The target is a DUF305 domain-containing protein from Aquabacterium sp.

Target sequence: MEHSQGAMHMGADMKPGHDHGSTVMGQAMHKGMQSMQEMKMSGDVDKDFAMMMKMHHQQALEMAKIEIDHGKSEQLKAMAKKMIKDQTKEIGQLDKWLKSNP

Starting minibinder sequence: SYMDFDEQMRDLINFMRKNLSEEEIKKLEGDSPEEQAAVLEKLLRIIAEEVEKETDPELKERKKMVRYMIMMFGSSRDQLKLLMAAFKEMSQ

Co-folded model of the target and the binder:
Amino acid sequence: MEHSQGAMHMGADMKPGHDHGSTVMGQAMHKGMQSMQEMKMSGDVDKDFAMMMKMHHQQALEMAKIEIDHGKSEQLKAMAKKMIKDQTKEIGQLDKWLKSNP
Amino acid sequence: SYMDFDEQMRDLINFMRKNLSEEEIKKLEGDSPEEQAAVLEKLLRIIAEEVEKETDPELKERKKMVRYMIMMFGSSRDQLKLLMAAFKEMSQ
Repeated sequence: MEHSQGAMHMGADMKPGHDHGSTVMGQAMHKGMQSMQEMKMSGDVDKDFAMMMKMHHQQALEMAKIEIDHGKSEQLKAMAKKMIKDQTKEIGQLDKWLKSNP
Repeated sequence: SYMDFDEQMRDLINFMRKNLSEEEIKKLEGDSPEEQAAVLEKLLRIIAEEVEKETDPELKERKKMVRYMIMMFGSSRDQLKLLMAAFKEMSQ
């Protein structure tokens, strides 16, 4: 559902005329925050760093895909596409390290 | 209470404006990882204290979201650039 506080008399759930992309993105952010709060630390600084960085990057990829699918700014979409490339590479590096250091 | 991304970003932008000087904003926009880390560390310290002191459950959750967003956008160069682009667009 699109979100628009200034353009509507909102009932339950978001209505037509609001930014559905903003609603979907906000939900992704809440989900990411909950996942972060539930993450259990191993106590190993290197492992915890790698797992935290991987989680942040995976959440950023989800945000970037939502921007590409729902966004209206060609500048932000271009930044999101670059972000997907760069952070997918970093996730792979973090995964490789984690597999080598169980 | 339900918040969409625009409301989440507005909370974050307002928090940054309240707590950062123009010089500190320029450091975040710049190219020095050390200067960027110092400013982000300052923001994280302030928001962590605000979360701990907040007694209203709804405001506390909003502040936790601000803290999470600073951590997420500050975790990589690409994400920080995205934040600062949004900050510039939403600031007057």

All structures and binding outcomes here are computed predictions, and none has been measured in the lab.

## Variant 1: M72L and L82Y

Together, M72L in the binder's fourth helix and L82Y in its fifth are predicted to boost binding greatly. L82 touched only the target's M83, whereas the larger tyrosine also reaches M63, L76 and E67, hydrogen bonding to the glutamate. At position 72, leucine trades methionine's contacts with target A60 and M63 for M29 and H56.

An aromatic ring plausibly suits this patch of flexible, nonpolar side chains, though this variant cannot divide the credit between the changes. Both are carried forward into the current lead.

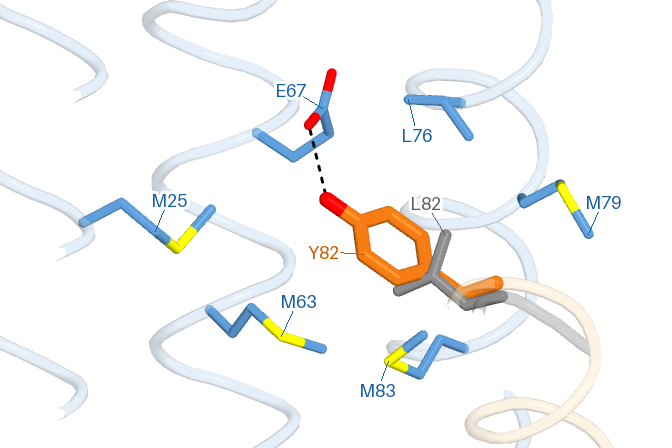
L82Y among target M25, M63, E67, L76, M79 and M83, with the old side chain gray, the new one orange and target residues blue. Throughout, dashed lines are the polar contacts of just the one model drawn; some don't hold up in repeat predictions, and the text doesn't count them.

## Variant 2: Q8F

With Q8F in the first helix, predicted affinity falls sharply. Glutamine rests against target G26 and M29 and hydrogen bonds to the backbone of G26. Phenylalanine touches the same residues but cannot make that bond. Farther away, binder L72 loses target M29, and binder Y82 loses target M63. The polar link may help seat the rest of the interface, and the current lead keeps Q8.

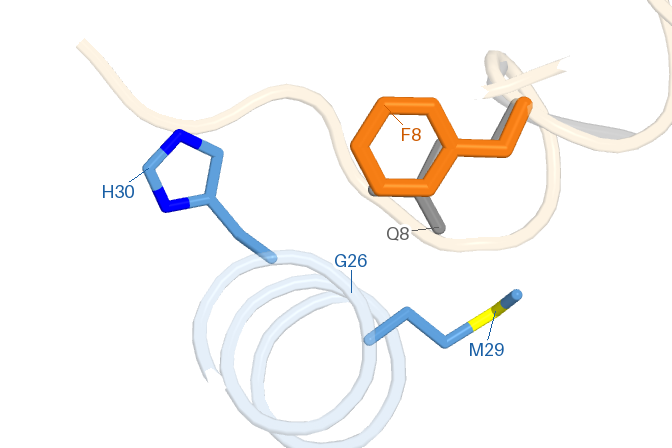
Q8F beside target G26, M29 and H30.

## Variant 3: Q79N

Shortening a fifth-helix side chain with Q79N improves predicted binding. The glutamine lay against target A60, while asparagine hydrogen bonds to target Q87, apparently because its shorter reach puts the amide in a better place. Meanwhile, binder L72 picks up target Q59 and A60, and binder M71 moves from target M36 to H56. N79 joins the current lead.

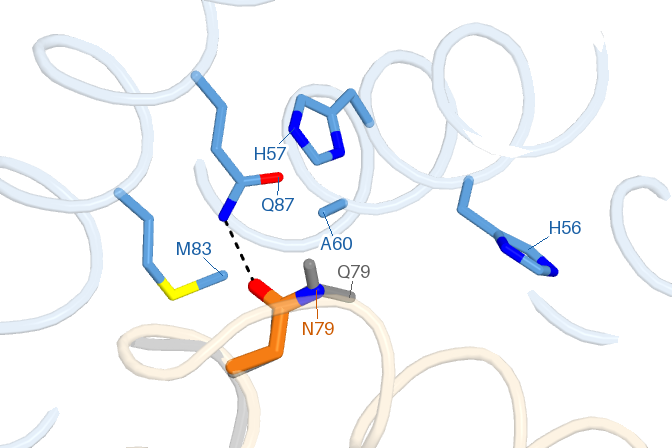
Q79N with target H56, H57, A60, M83 and Q87.

## Variant 4: S75D and D78N

Pairing S75D in the fourth helix with D78N in the fifth is predicted to diminish binding substantially. Position 75 touches target H56 either way. D78 formed a salt bridge with target K82 while sitting near the like-charged D86; asparagine gives up the bridge and hydrogen bonds to D86 instead.

The lost charge pair may outweigh the relief from repulsion, or the new charge at position 75 may be poorly accommodated. Neither change is kept.

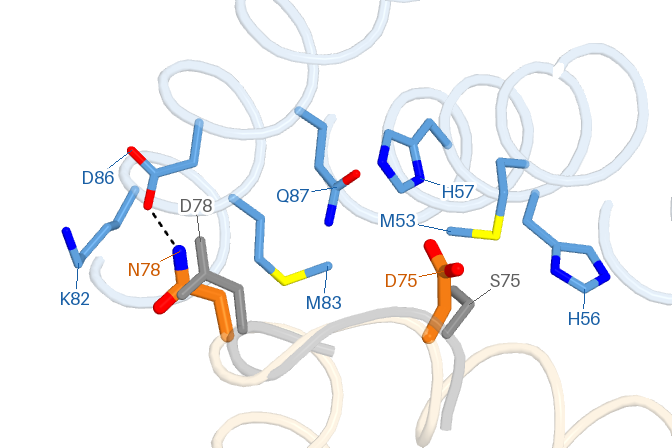
D78N and S75D with target M53, H56, H57, K82, M83, D86 and Q87.

## Variant 5: D4L and Y68F

Combining D4L in the N-terminal loop with Y68F in the fourth helix greatly reduces predicted binding. D4 sat against target S22, near the negative charge of D19. In a shifted pose, leucine instead meets target G21, M25, I66, E67 and H70. Binder F5 loses its backbone hydrogen bonds to target S22, and binder Y2 leaves target H30.

F68 keeps the tyrosine's neighbors but lacks the hydroxyl that bonded to target Q59. Either change could contribute, and the leucine's new contacts do not make up for the losses. Both are dropped.

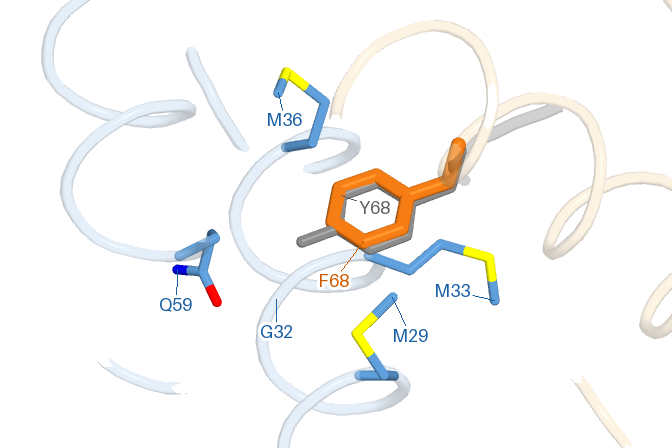
Y68F among target M29, G32, M33, M36 and Q59.

## Variant 6: E61F and S76Y

When E61F in the fourth helix accompanies S76Y in the following loop, predicted affinity falls steeply. E61 only grazed target M33, and phenylalanine settles against both H30 and M33. Tyrosine replaces serine's hydrogen bond to target Q87 with one to E90, while also touching H57 and Q87.

However, binder Y68, M71 and L72 lose their packing against target Q59, H56 and A60, respectively. Bulk on the flanks may keep the middle of the interface from closing. The current lead stands.

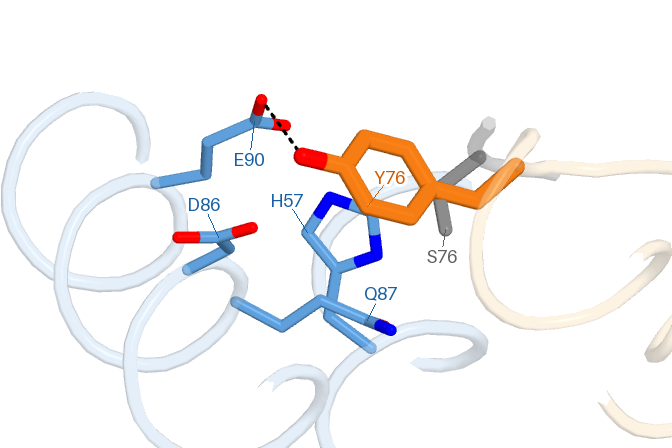
S76Y near target H57, D86, Q87 and E90.

## Variant 7: M65W and Y68L

The fourth-helix changes M65W and Y68L are predicted to diminish binding severely. In the current lead, M65 lies against target M29, H30 and M33, while Y68 spans target M29, G32, M33 and M36 and hydrogen bonds to Q59.

The variant cannot be placed reliably on the target, so its contacts are unknown. Tryptophan may be too bulky here, or leucine may be unable to replace the ring and its hydroxyl. Neither is adopted.

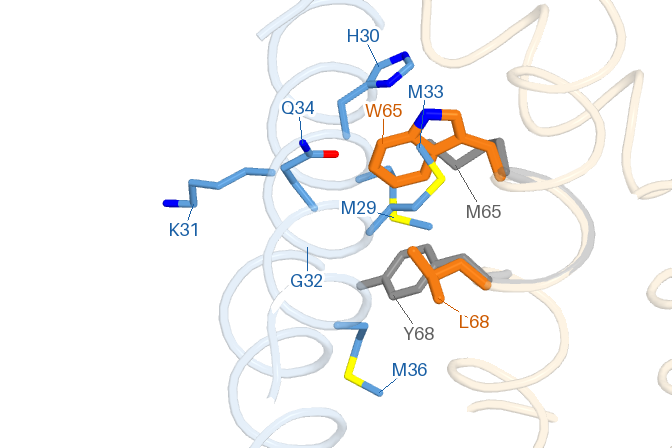
Y68L and M65W, overlaid on the earlier design's pose, with target M29, H30, K31, G32, M33, Q34 and M36.

## Variant 8: Y2N and Y82F

With Y2N in the N-terminal loop and Y82F in the fifth helix, predicted binding is essentially unchanged. Y2 leaned on target H30, and asparagine finds no lasting partner. F82 still touches target M63, E67, L76 and M83, without the hydrogen bond to E67.

Unless the two changes offset each other, this suggests that the ring at position 82 matters more than the hydroxyl. The current lead retains both tyrosines.

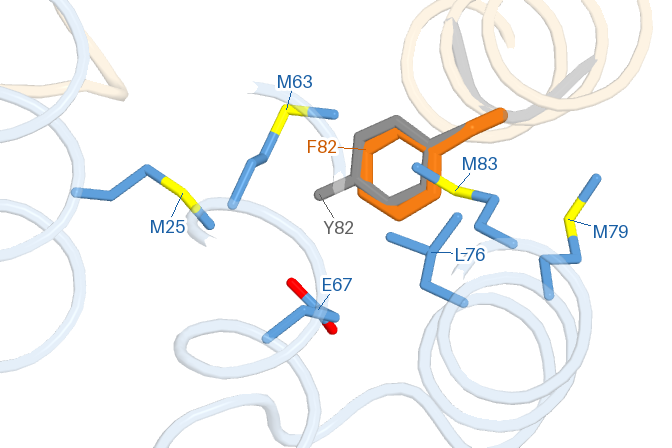
Y82F among target M25, M63, E67, L76, M79 and M83.

## Variant 9: Y2V and M71Q

Y2V in the N-terminal loop comes with M71Q in the fourth helix, and predicted affinity rises. Valine preserves the tyrosine's contact with target H30 and adds Q27. Glutamine only brushes target H56, where methionine had fitted closely.

A compact nonpolar residue may sit better against this target helix, and a polar one may suit position 71, but their effects are not separated. Both changes enter the current lead.

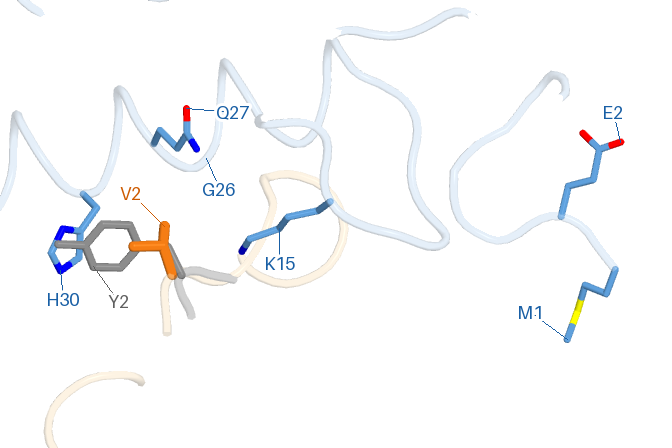
Y2V with target M1, E2, K15, G26, Q27 and H30.

## Variant 10: F5N

F5N, at the start of the first helix, leaves predicted binding about the same. Asparagine stays against target S22 and M25, although both it and binder M69 now miss target M29. The hydrogen bonds to S22 survive, since they use the binder's backbone. Position 5 therefore seems to depend more on its main chain than on its ring. F5 stays in the current lead.

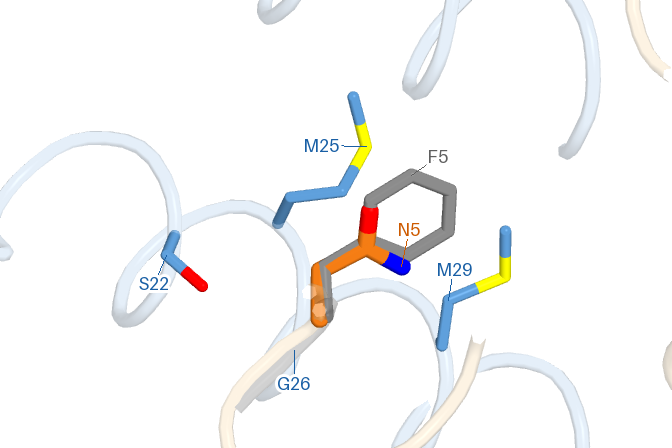
F5N beside target S22, M25, G26 and M29.

## Variant 11: D6L and Y68F

With D6L in the first helix alongside Y68F, predicted binding is reduced. Leucine maintains the backbone hydrogen bond to target S22 and adds some packing there. F68 again keeps the ring's contacts while losing the bond to target Q59.

That missing bond is common to both Y68F variants, making it a reasonable suspect, although neither tests Y68F alone. Both changes are set aside.

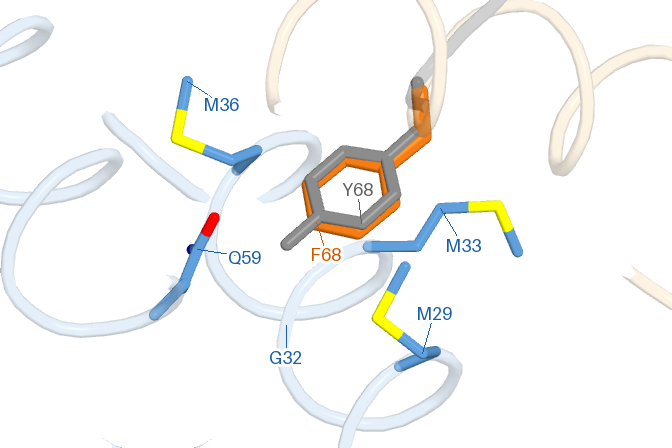
Y68F with target M29, G32, M33, M36 and Q59.

## Variant 12: K81M and E89N

K81M and E89N, both in the fifth helix, are predicted to diminish binding. Position 81 hardly reaches target M79 as either lysine or methionine. E89 hydrogen bonded to target S73 and lay against L76, but the shorter, neutral asparagine only skims them. Lost reach at position 89 looks the likelier cause, though a cost from K81M cannot be excluded. The current lead is retained.

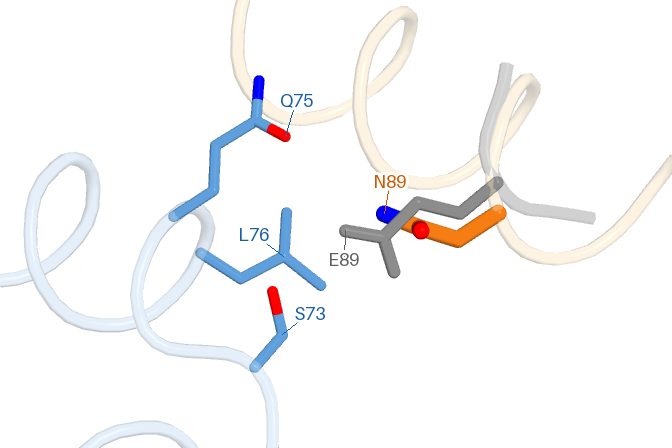
E89N near target S73, Q75 and L76.

## Variant 13: Q8A

Trimming the first-helix glutamine with Q8A reduces predicted binding. Alanine makes no consistent contact, giving up both the bond to the target's G26 backbone and the packing against G26 and M29. As with Q8F, binder L72 loses target M29 and binder Y82 loses target M63. New contacts from binder E7 to target H18 and from L72 to M63 apparently fail to compensate, so Q8 stays.

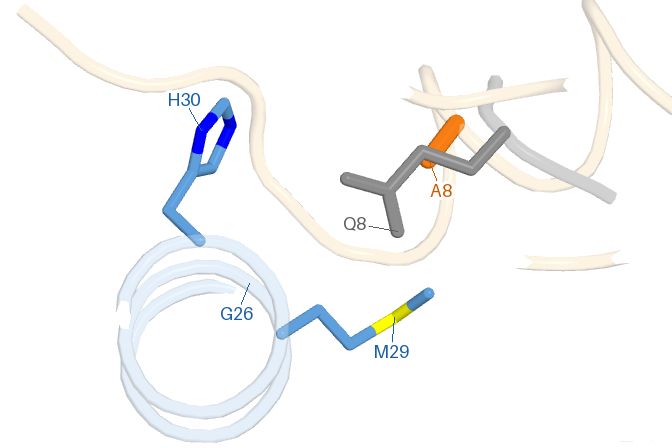
Q8A beside target G26, M29 and H30.

## Variant 14: E7M and A86V

After E7M in the first helix and A86V in the fifth, predicted affinity holds roughly steady. Neither glutamate nor methionine at position 7 engages the target consistently. Valine touches target L76 just as alanine did, so its extra bulk seems to be tolerated without adding much. Neither change is carried forward.

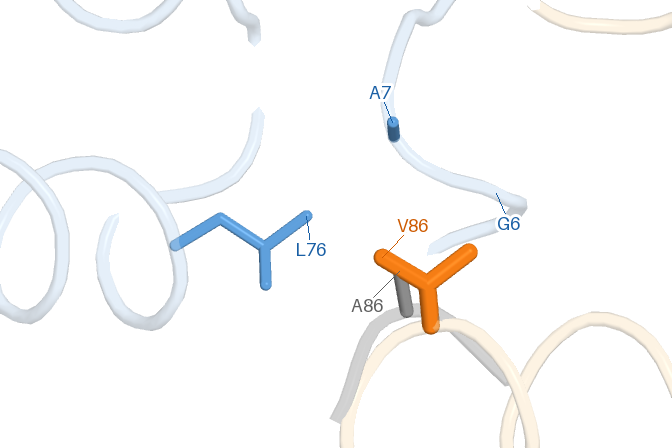
A86V with target G6, A7 and L76.

## Variant 15: Y68E and E89D

Y68E in the fourth helix and E89D in the fifth cause a large fall in predicted affinity. No dependable binding pose emerges, so only the old contacts offer clues. Glutamate would put a charge where tyrosine lay among target M29, M33 and M36, a poor setting for a carboxylate. Aspartate might also be too short to preserve E89's bond to target S73. The current lead takes neither change.

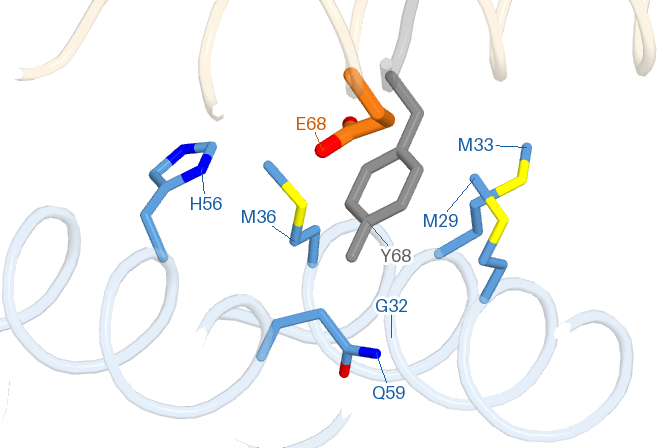
Y68E with target M29, G32, M33, M36, H56 and Q59.

## Variant 16: Y82L

Restoring the starting leucine with Y82L is predicted to diminish binding. Leucine touches target L76, M79 and M83, but loses the tyrosine's contacts with M63 and E67, including the hydrogen bond.

This variant isolates a predicted benefit of Y82. Since phenylalanine was tolerated alongside Y2N, the broad aromatic surface is probably what leucine lacks. Y82 is kept.

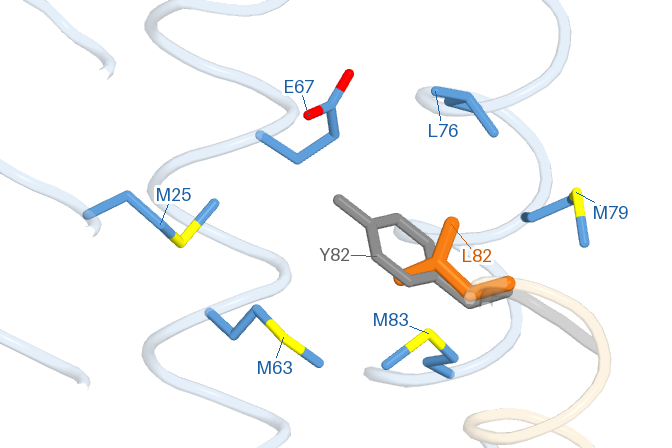
Y82L among target M25, M63, E67, L76, M79 and M83.

## Variant 17: Q8D

With Q8D in the first helix, predicted affinity falls. Aspartate hydrogen bonds to target H30 in place of glutamine's contacts with G26 and M29. The nearby binder loop adjusts too: M3 meets target H30, and D4 exchanges packing against target S22 for a hydrogen bond.

Phenylalanine, alanine and aspartate all lose the bond to the G26 backbone, which suggests that this site favors glutamine's length and hydrogen-donating amide. Q8 remains.

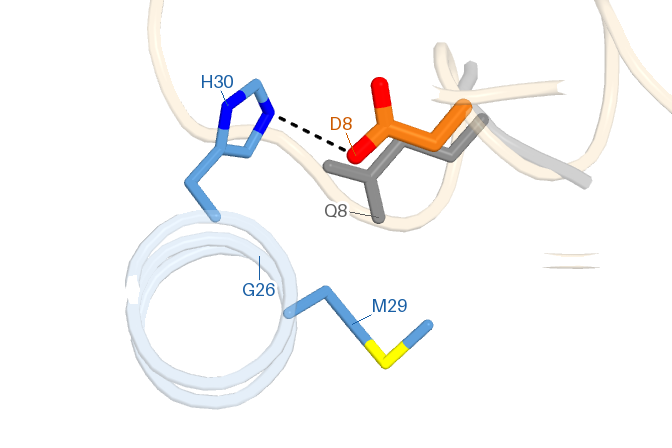
Q8D beside target G26, M29 and H30.

## What this target wants from a binder

The best design overall is variant 9, carrying Y2V, M71Q, M72L, Q79N and L82Y. Its predicted binding is greatly improved over the start, and its interface is modelled with confidence.

Final sequence: SVMDFDEQMRDLINFMRKNLSEEEIKKLEGDSPEEQAAVLEKLLRIIAEEVEKETDPELKERKKMVRYMIQLFGSSRDNLKYLMAAFKEMSQ

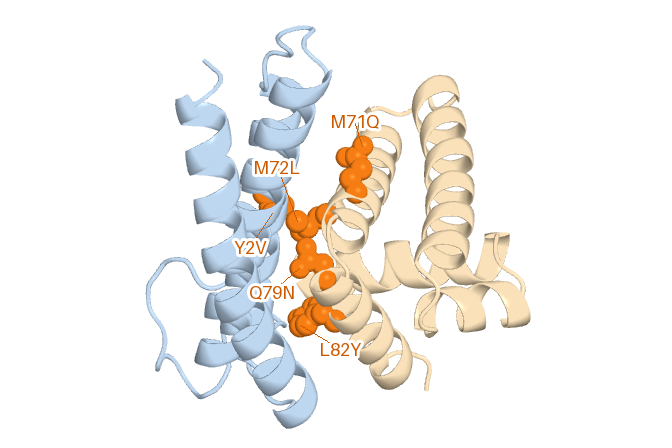
The final complex, with the target pale blue, the binder pale orange and side chains that differ from the start as orange spheres.

The predictions favor a binder that covers the target's methionine-rich helices with nonpolar side chains. Binder M65, Y68, M69 and L72 gather around target M29, and tyrosine at 68 also bonds to target Q59. Every variant replacing that tyrosine has reduced predicted binding, though each includes a second change. Position 82 favors an aromatic ring spanning target M63, L76 and M83, with the hydroxyl apparently optional.

Around this core, the predictions favor polar groups with suitable reach. The clearest cases are binder Q8, bonding to the target's G26 backbone, and binder N79, bonding to target Q87. Paired changes also support keeping binder S76, D78 and E89 for target Q87, K82 and S73, respectively, and favor a compact V2 together with a polar Q71. The backbone at binder positions 5 and 6 holds target S22, while the side chains at 5, 7 and 86 show some freedom.

The changes to avoid, by these predictions, are those that remove the ring at 68, break the polar links at 8, 68, 78 or 89, or add bulky nonpolar groups at the edges that gain local contacts while unsettling the rest of the interface.